# An antibody Fv against FpoO

The binder covered a surface of FpoO built from a helical face, a short adjoining loop and neighbouring strands, with another helix at its edge. Acidic, polar and hydrophobic side chains lay close together there. FpoO is a subunit of F420H2 dehydrogenase, here from unclassified Candidatus Methanoperedenaceae, and the sequence may represent just one domain. All structures and binding effects described here were computed, and none was measured.

Target sequence: MADCDLCGVGRPTLCPVKVHDPRVKTQYPAGTWRNLSEECLNSCYEANVSKIPSDAKKCDLCGTRDEAMYKVDVSVPTFGEPYSRAETRAICESCLAACEESYNRRQAEKEEGHHH

Starting Fv: VH: EVQLVQSGAEVKKPGESLKISCKGSGYDFTVFRMHWVRQAPGQRLEWMGSIYAQLNKLAYNQKFKDRFVFSLDTSVSTAYLQISSLKAEDTAVYYCARLAGKDSDYWGQGTTVTVSS VL: DIQMTQSPSSVSASVGDRVTITCSASQGIDGAVNWYQQKPGKAPKLLIYHDKKLQSGVPSRFSGSGSGTDFTLTISSLQPEDFATYYCQYLDIDQTTFGGGTKLEIK

Computed backbone of the complex, before any changes:
Amino acid sequence: MADCDLCGVGRPTLCPVKVHDPRVKTQYPAGTWRNLSEECLNSCYEANVSKIPSDAKKCDLCGTRDEAMYKVDVSVPTFGEPYSRAETRAICESCLAACEESYNRRQAEKEEGHHH
Amino acid sequence: EVQLVQSGAEVKKPGESLKISCKGSGYDFTVFRMHWVRQAPGQRLEWMGSIYAQLNKLAYNQKFKDRFVFSLDTSVSTAYLQISSLKAEDTAVYYCARLAGKDSDYWGQGTTVTVSS
Amino acid sequence: DIQMTQSPSSVSASVGDRVTITCSASQGIDGAVNWYQQKPGKAPKLLIYHDKKLQSGVPSRFSGSGSGTDFTLTISSLQPEDFATYYCQYLDIDQTTFGGGTKLEIK
Repeated sequence: MADCDLCGVGRPTLCPVKVHDPRVKTQYPAGTWRNLSEECLNSCYEANVSKIPSDAKKCDLCGTRDEAMYKVDVSVPTFGEPYSRAETRAICESCLAACEESYNRRQAEKEEGHHH
Repeated sequence: EVQLVQSGAEVKKPGESLKISCKGSGYDFTVFRMHWVRQAPGQRLEWMGSIYAQLNKLAYNQKFKDRFVFSLDTSVSTAYLQISSLKAEDTAVYYCARLAGKDSDYWGQGTTVTVSS
Repeated sequence: DIQMTQSPSSVSASVGDRVTITCSASQGIDGAVNWYQQKPGKAPKLLIYHDKKLQSGVPSRFSGSGSGTDFTLTISSLQPEDFATYYCQYLDIDQTTFGGGTKLEIK
């Protein structure tokens, strides 16, 4: 069980997304991995289609400050009822494109499983 | 090809209830929000709210928080709008819509509701 | 909540005219404005998204402009099929607001 890198919810299976974190660019020039719940991956996919702008300065996936940011809605766990609340994340254009790639891979995996 | 197909026109009396359906096809119904938009005769488009299955999220325009209930049945890719205690002012065309912008903006054909004594 | 004030409420114009419709937002909303065309008895049709980007299949005589709080839809040379009602829209991730509409009529 591992936690989603966007909302913190623990899931037995997460969807990998490769991002370019400027803080470790020298060590990892090909990029680094983030793990998203399927729910958060789907939210990122929708956000990459709608591209609703955010005023935030930093990307919540890769940490860049050098790109336009877009709003992504997520459900974050809380300690008491209702046990979760809606929050808005800010994701840069490059990371949304990476989420689209991961989403498409996930859909292809589901398609193969159905034909099994 | 993405389609949103709504249930047929309704003629109702004040105090009755109704439930409008909106069946989506040609896409993953659970990935995108479903929005509801109302338009009374000769009036502006009026956003009522949205529902998103992935996060169990409902968002209502505050004007429609009472008497209007959004729901989903993802097993049949169908969104529902239920209106209770109908009033004459509920006479309108009701649209379901996927408001995702650019080549992903899709509207149902509209459901005409007439509430009259 | 964001308020969208659209003006004028109606415009009377002739074929070939240049028409300008405006929307004012209650606060800055760059990149979040869409424009729709609606003909009687039909669902709205998206024309412009992200303030100024032309939707696929929409004629180039339509253009969007503006930033901050003030946004404009322009039809550069009005055609007979352009007589309709036009709406601006502020789109957020889980909610939206439509302007009051502008009815474009034959003069």

Binder residues are marked HC (heavy chain) or LC (light chain) and numbered sequentially along each chain, not by an antibody scheme. Unmarked residues belong to the target. Each mutant was compared with the parent sequence, meaning the best design at that point.

## Val49 and the Asp73 strand

HC Ser104Asp, in CDR-H3, made predicted affinity fall sharply. The serine had only grazed Val49, yet the mutant could not be placed reliably on the target. So faint a contact does not explain the result, although a larger, charged side chain may have been hard to accommodate beside a hydrophobic one.

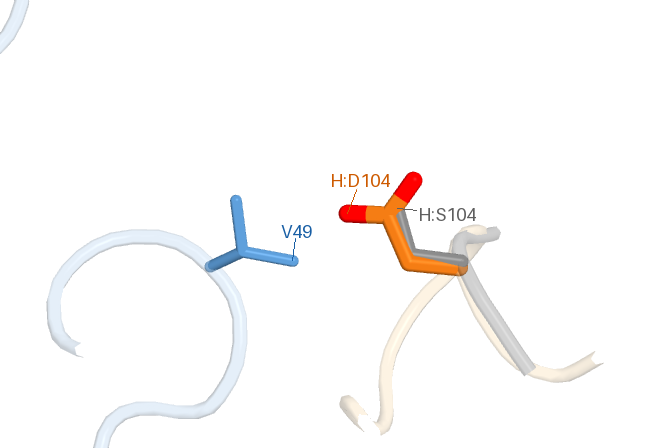
HC Ser104Asp is overlaid on the parent's pose near Val49, with the old side chain gray, the new one orange and target residues blue. Only one of the repeated predictions is pictured each time, with dashes for its possible hydrogen bonds; only those that persist from model to model count as bonds in the text.

The pair HC Lys57Tyr and LC Ile93His ranked far lower. HC Lys57, in CDR-H2, had formed a salt bridge with Asp73 and touched Ala86, while LC Ile93, in CDR-L3, had rested against Ile52, Lys71 and Asp73. No dependable binding mode emerged. Tyrosine lacks lysine's charge and histidine is more polar than isoleucine, so either could have been responsible.

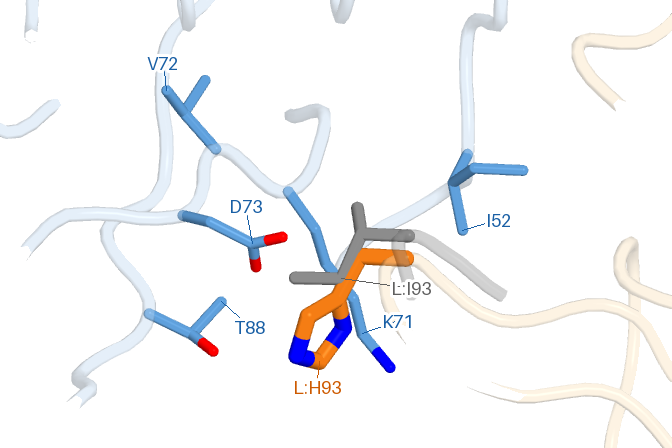
LC Ile93His is shown with Ile52, Lys71, Val72, Asp73 and Thr88.

With HC Arg33Ile and LC Leu91Phe, the modelled interface deteriorated severely, leaving the Fv's position uncertain. HC Arg33, in CDR-H1, had also been paired with Asp73, a salt bridge that isoleucine cannot make. LC Leu91 had lain against Ile52, where a phenyl ring may have been too bulky.

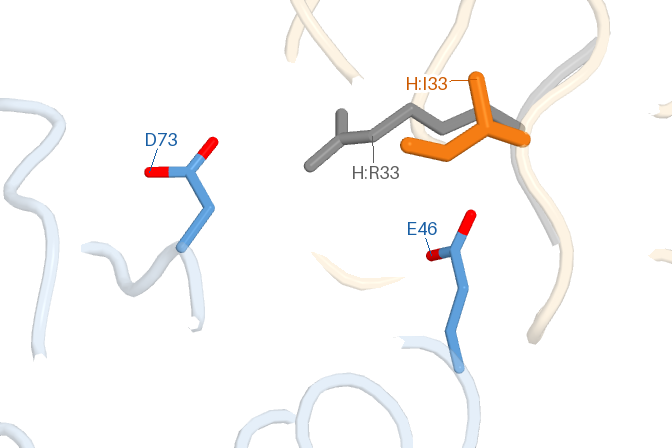
HC Arg33Ile is overlaid on the parent's pose beside Glu46 and Asp73.

Predicted affinity also fell steeply for HC Leu55Asp with LC Leu91Ile. HC Leu55 had covered Asp73, Val74 and Ser75, so aspartate would have brought a negative charge toward an acidic residue. That repulsion seemed a likelier problem than reshaping the Ile52 contact, but the mutant gave no trustworthy complex in which to check.

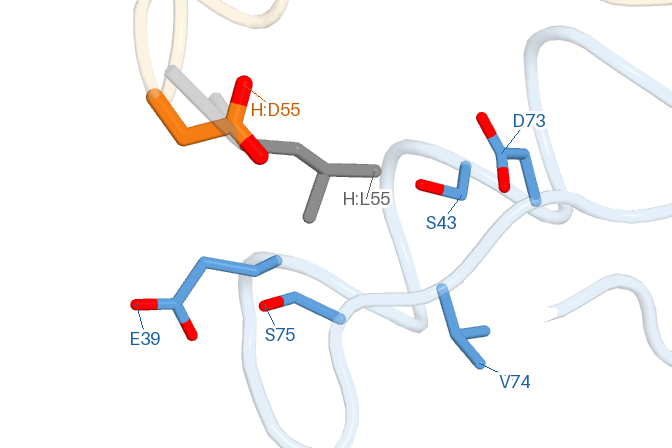
HC Leu55Asp is overlaid on the parent's pose among Glu39, Ser43, Asp73, Val74 and Ser75.

HC Leu55Thr combined with LC Ala32Ile ranked much lower, again without a settled orientation. Threonine is uncharged, but offers the strand less hydrophobic surface than leucine. LC Ala32, in CDR-L1, had just reached Pro53, and enlarging it may have crowded that loop.

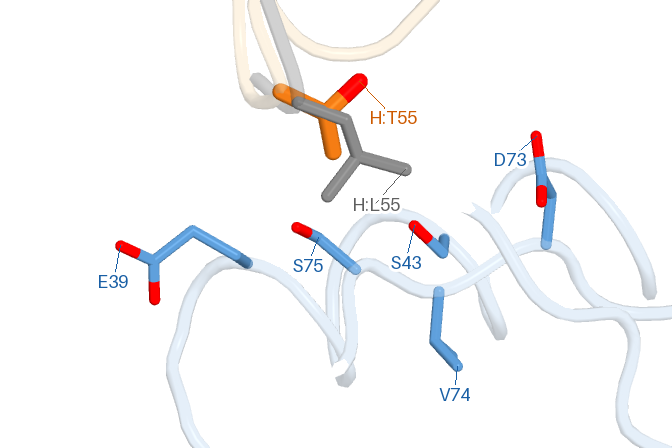
HC Leu55Thr is overlaid on the parent's pose near Glu39, Ser43 and the strand from Asp73 to Ser75.

Two CDR-L3 replacements, LC Tyr90Phe and LC Ile93Tyr, caused a large fall in predicted affinity. The first removed a hydroxyl from a residue in marginal contact with Lys71. The second put a long aromatic side chain where a compact one had fitted against Ile52, Lys71 and Asp73. Crowding was plausible, though the docking was too uncertain to show it.

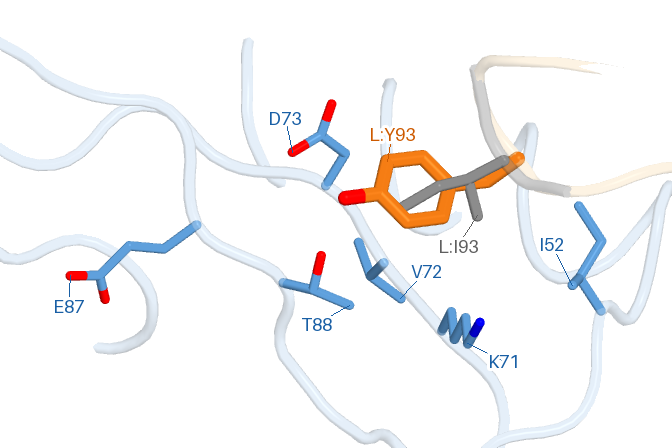
LC Ile93Tyr is overlaid on the parent's pose with Ile52, Lys71, Asp73 and Thr88 among the residues drawn.

## The helical face and the neighbouring strand

The mutant carrying HC Phe32His and HC Lys57Phe ranked far below the parent sequence. HC Phe32 had nestled against Tyr45, Glu46 and Val49, a patch that histidine would meet with a more polar ring. Phenylalanine at HC 57, like tyrosine earlier, could not form the Asp73 salt bridge. No reliable complex was obtained, and the starting Fv remained the parent sequence.

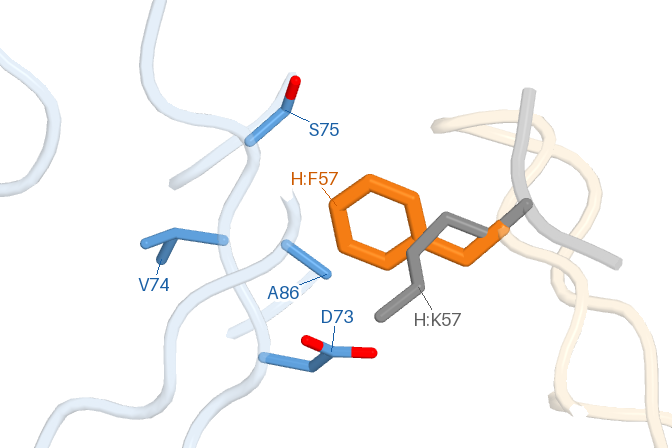
HC Lys57Phe is shown beside Asp73, Val74, Ser75 and Ala86.

HC Phe32Leu with HC Ala100Tyr improved the modelled interface. Leucine kept the contacts with Tyr45, Glu46 and Val49, while tyrosine in CDR-H3 pressed against Val49 and Ser50, which alanine had scarcely reached. HC Arg33 and HC Tyr52 gained contact with Glu46, and HC Gln54 hydrogen-bonded to the Glu39 backbone, although HC Lys57 left Ala86. The pair appeared to seat the binder more closely on the helix, and both replacements entered the parent sequence.

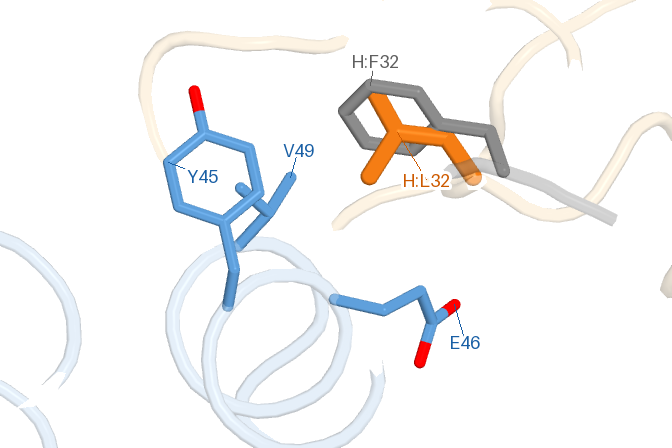
HC Phe32Leu is shown against Tyr45, Glu46 and Val49.

Predicted affinity fell a long way with HC Val31Asp and HC Ser104Lys. HC 31 traded its contact with Asn42 for a hydrogen bond and contact with Tyr103, and the lysine leaned on Val49. HC Tyr100 gained a hydrogen bond to Glu46, but HC Arg33 lost its packing there and HC Gln54 lost its hold on Glu39. The new bonds apparently did not make up for those losses. Neither charge tried at HC 104 had fared well, though here HC 31 could share the blame.

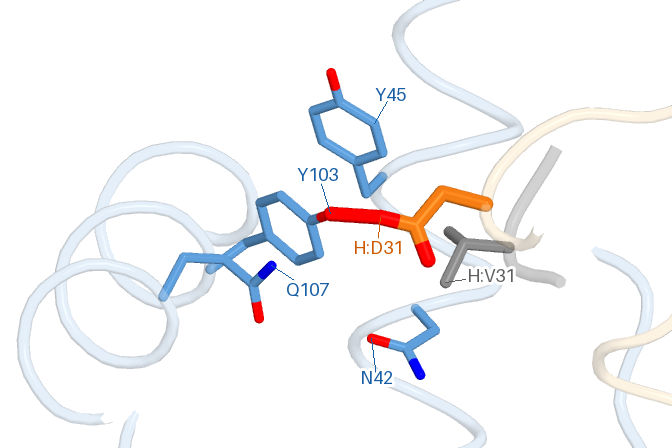
HC Val31Asp is shown with Asn42, Tyr45, Tyr103 and Gln107.

For HC Leu32Tyr with LC Ile93Tyr, the modelled interface deteriorated drastically and no clear binding mode remained. HC Leu32 had sat against Tyr45, Glu46 and Val49, and LC Ile93 against Lys71 and Asp73. Because the starting Fv had accommodated phenylalanine at HC 32, an aromatic ring alone was an unconvincing explanation. The added hydroxyl, the neighbouring HC Tyr100 or the bulk at LC 93 might each have mattered.

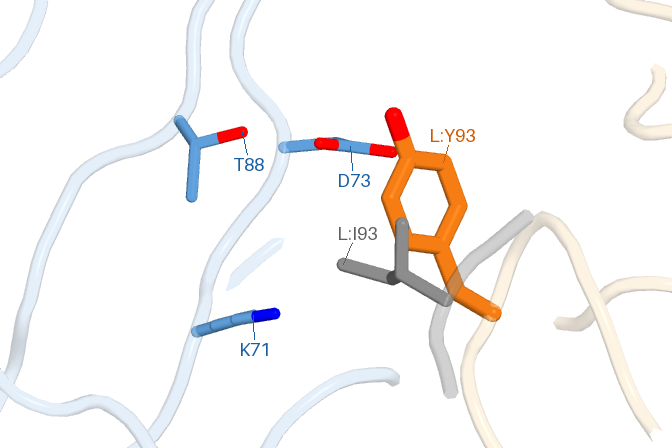
LC Ile93Tyr is overlaid on the parent's pose next to Lys71, Asp73 and Thr88.

HC Val31Lys and LC Ile93Asp together ranked far lower, with no dependable placement of the Fv. Each exchanged a branched hydrophobic side chain for a charged one, at Asn42 and at the Lys71 strand respectively. The aspartate might have paired with Lys71, but it would also have added negative charge near Asp73, which was already close to LC Asp94.

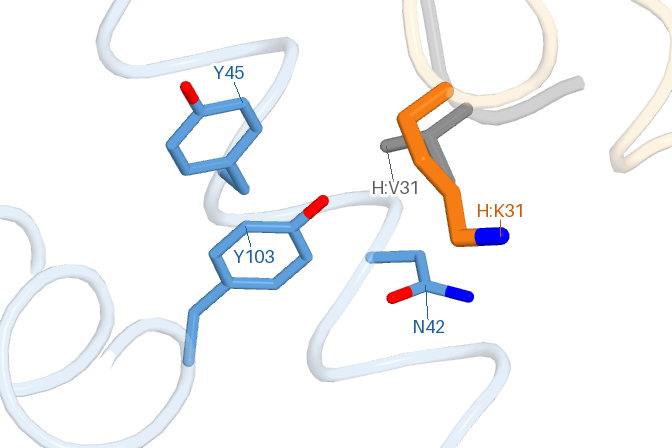
HC Val31Lys is shown near Asn42, Tyr45 and Tyr103.

## Lys71 and the polar patch around Asn42

LC Asp92His lowered predicted affinity. Its salt bridge with Lys71 became a hydrogen bond, and LC Asp30 formed a salt bridge to that lysine instead. Since the mutant lost ground despite this compensation, a negative charge at LC 92 itself appeared to be useful.

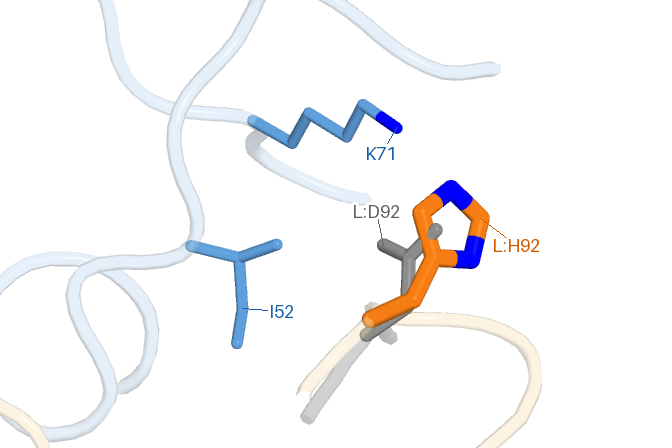
LC Asp92His is shown with Ile52 and Lys71.

Shortening a CDR-H2 side chain through HC Gln54Asn raised predicted affinity. Asparagine preserved the hydrogen bonds to Asn42, Ser43 and the Glu39 backbone, along with the packing against Glu39 and Asn42. The differences lay elsewhere: the HC Arg33 backbone and HC Tyr52 gained hydrogen bonds to Glu46, and HC Val31 reached Tyr45, while LC His50 lost contact with Tyr70. The shorter amide probably let the surrounding loops settle closer to the helix. It was carried forward.

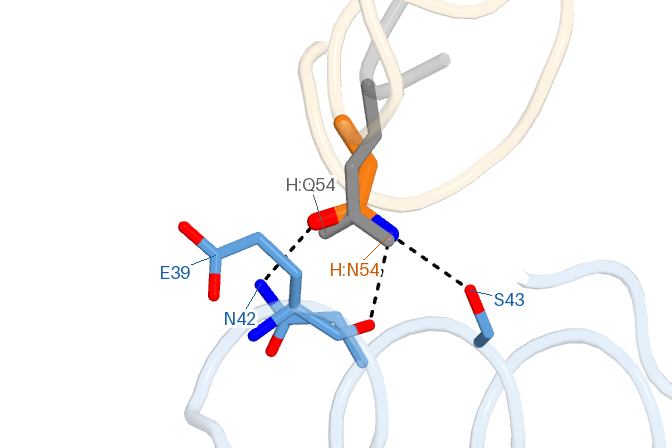
HC Gln54Asn is shown among Glu39, Asn42 and Ser43.

## The Tyr103 edge and the adjoining helix

The combination of HC Asp28Trp and LC Asp51Glu ranked higher. In CDR-H1, aspartate had only brushed Tyr103, whereas tryptophan laid its broad aromatic surface against it. LC 51, in CDR-L2, made no persistent target contact before or after. The tryptophan was therefore the likelier contributor, but it was not tested alone, and both joined the parent sequence.

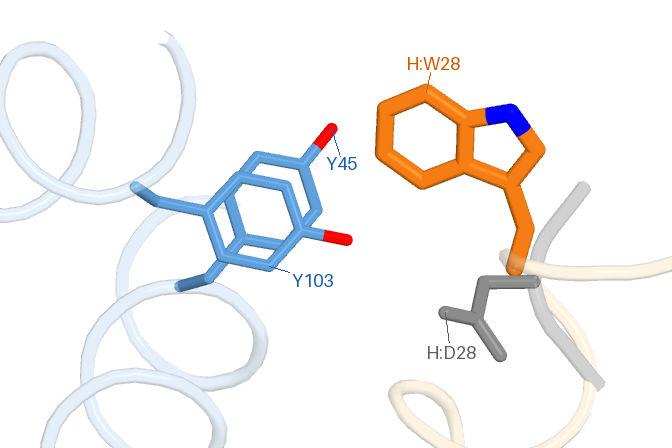
HC Asp28Trp is shown beside Tyr45 and Tyr103.

Next door, HC Tyr27Ala caused the modelled interface to deteriorate. The tyrosine's light contacts with Tyr103 and Gln107 disappeared. Farther away, HC Leu55 gained contact with Glu39 and HC Lys57 lost its packing against Asp73. Those distant shifts suggested that the ring helped support CDR-H1 and the binder's orientation, despite touching little of the target.

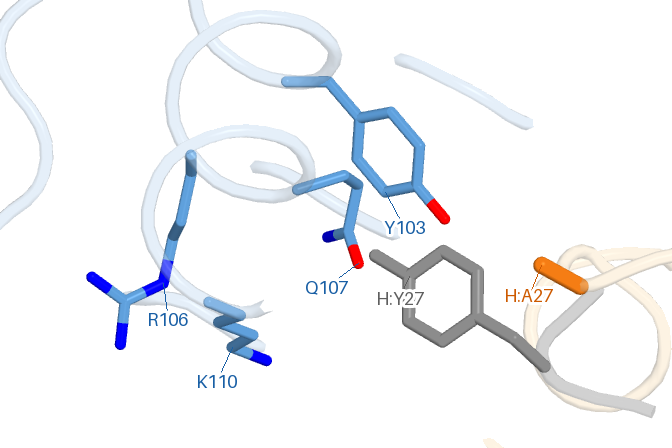
HC Tyr27Ala is shown with Tyr103, Arg106, Gln107 and Lys110.

Predicted affinity fell with HC Tyr52Phe and HC Asn54Pro. Phenylalanine touched Ser43, Glu46 and Asp73, and proline touched Asn42 and Ser43, but the hydrogen bonds from both positions were gone. HC Arg33 also lost its backbone bond to Glu46, and packing by HC Leu32 on Glu46 and HC Lys57 on Asp73 lapsed. New LC contacts with Lys51 and Pro53 did not compensate. This polar patch seemed to need hydrogen-bonding partners as well as coverage.

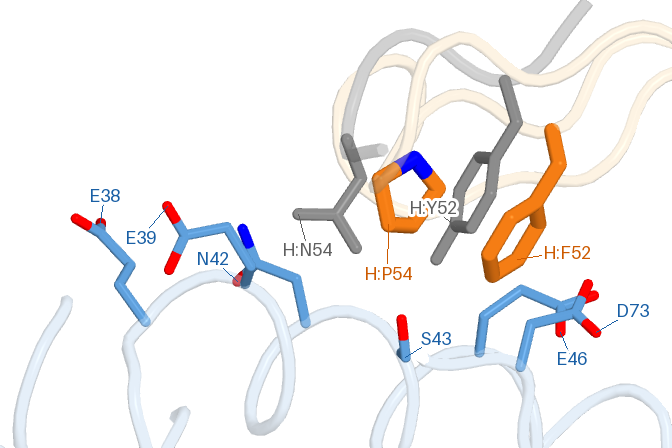
HC Tyr52Phe and HC Asn54Pro are shown with Glu38, Glu39, Asn42, Ser43, Glu46 and Asp73.

On its own, HC Val31Tyr ranked lower. Valine had fitted among Asn42, Tyr45 and Tyr103, whereas tyrosine lost the Tyr45 contact. The HC Arg33 backbone bond to Glu46 disappeared too, although LC His50 gained one to the Lys51 backbone. Together with the earlier aspartate and lysine mutants, this suggested that the site suited a small hydrophobic residue.

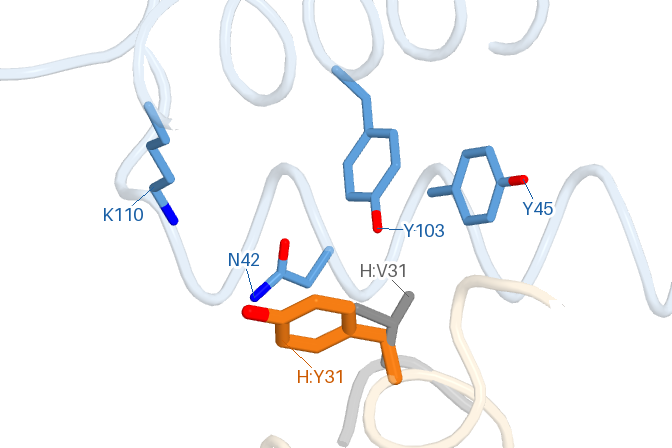
HC Val31Tyr is shown with Asn42, Tyr45, Tyr103 and Lys110.

The modelled interface deteriorated greatly with HC Leu55Ala and HC Tyr100Ala. HC Ala55 still touched Asp73 and Val74, but HC Ala100 retained only Val49, giving up Ser50 and the tyrosine's hydrogen bond and packing at Glu46. HC Arg33 and HC Tyr52 also lost their hydrogen bonds to Glu46, and HC Asn54 its packing against Asn42. Gains at Asp73, Lys51 and Ile52 were insufficient. The losses pointed toward HC Tyr100, although the reduced bulk at HC 55 could also have counted.

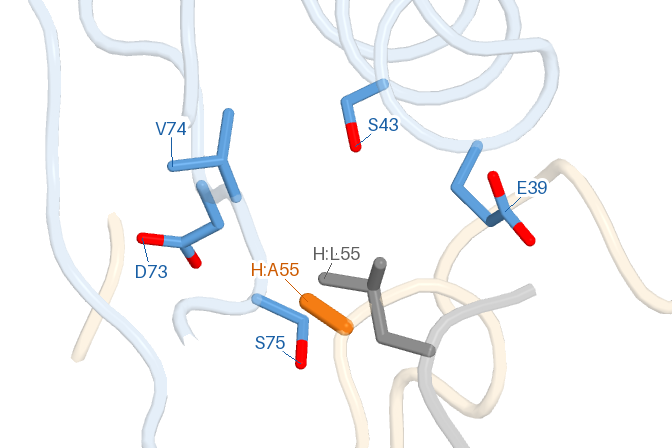
HC Leu55Ala is shown near Glu39, Ser43, Asp73, Val74 and Ser75.

## The binding site as a whole

The best design carried HC Asp28Trp, HC Phe32Leu, HC Gln54Asn, HC Ala100Tyr and LC Asp51Glu. It ranked far higher than the starting Fv, and its interface was predicted with confidence.

Final Fv: VH: EVQLVQSGAEVKKPGESLKISCKGSGYWFTVLRMHWVRQAPGQRLEWMGSIYANLNKLAYNQKFKDRFVFSLDTSVSTAYLQISSLKAEDTAVYYCARLYGKDSDYWGQGTTVTVSS VL: DIQMTQSPSSVSASVGDRVTITCSASQGIDGAVNWYQQKPGKAPKLLIYHEKKLQSGVPSRFSGSGSGTDFTLTISSLQPEDFATYYCQYLDIDQTTFGGGTKLEIK

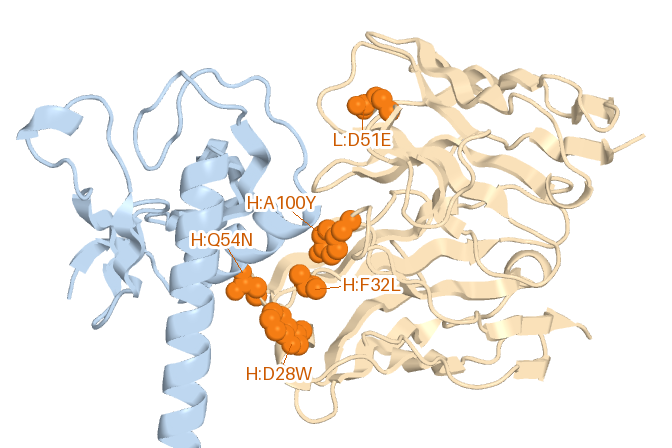
The final complex is shown with the target pale blue, the binder pale orange and the side chains that differ from the start as orange spheres.

The predictions favored a binder centred on Glu46. HC Arg33 formed salt bridges with both Glu46 and Asp73, HC Tyr52 and HC Tyr100 hydrogen-bonded to Glu46, and HC Leu32 lay against it. HC Tyr100 also covered Val49 and Ser50. Along the helix, the preference was for a short amide at HC 54 facing Glu39, Asn42 and Ser43, a small hydrophobic residue at HC 31, and aromatic rings at HC 27 and probably HC 28 near Tyr103.

On the strand, the predictions favored complementary charges, with HC Lys57 at Asp73 and LC Asp92 at Lys71, which LC Asp30 also engaged. Aliphatic side chains at HC 55 and LC 93 completed that surface. The evidence for HC 33, HC 55, HC 57, HC 100 and LC 93 came only from paired replacements, so their individual contributions remained uncertain. The changes to avoid, on these predictions, were removing the salt bridges, stripping hydrogen-bonding groups from the helical face, adding acid near Asp73, and introducing charge or bulk at HC 31, HC 104 or LC 93.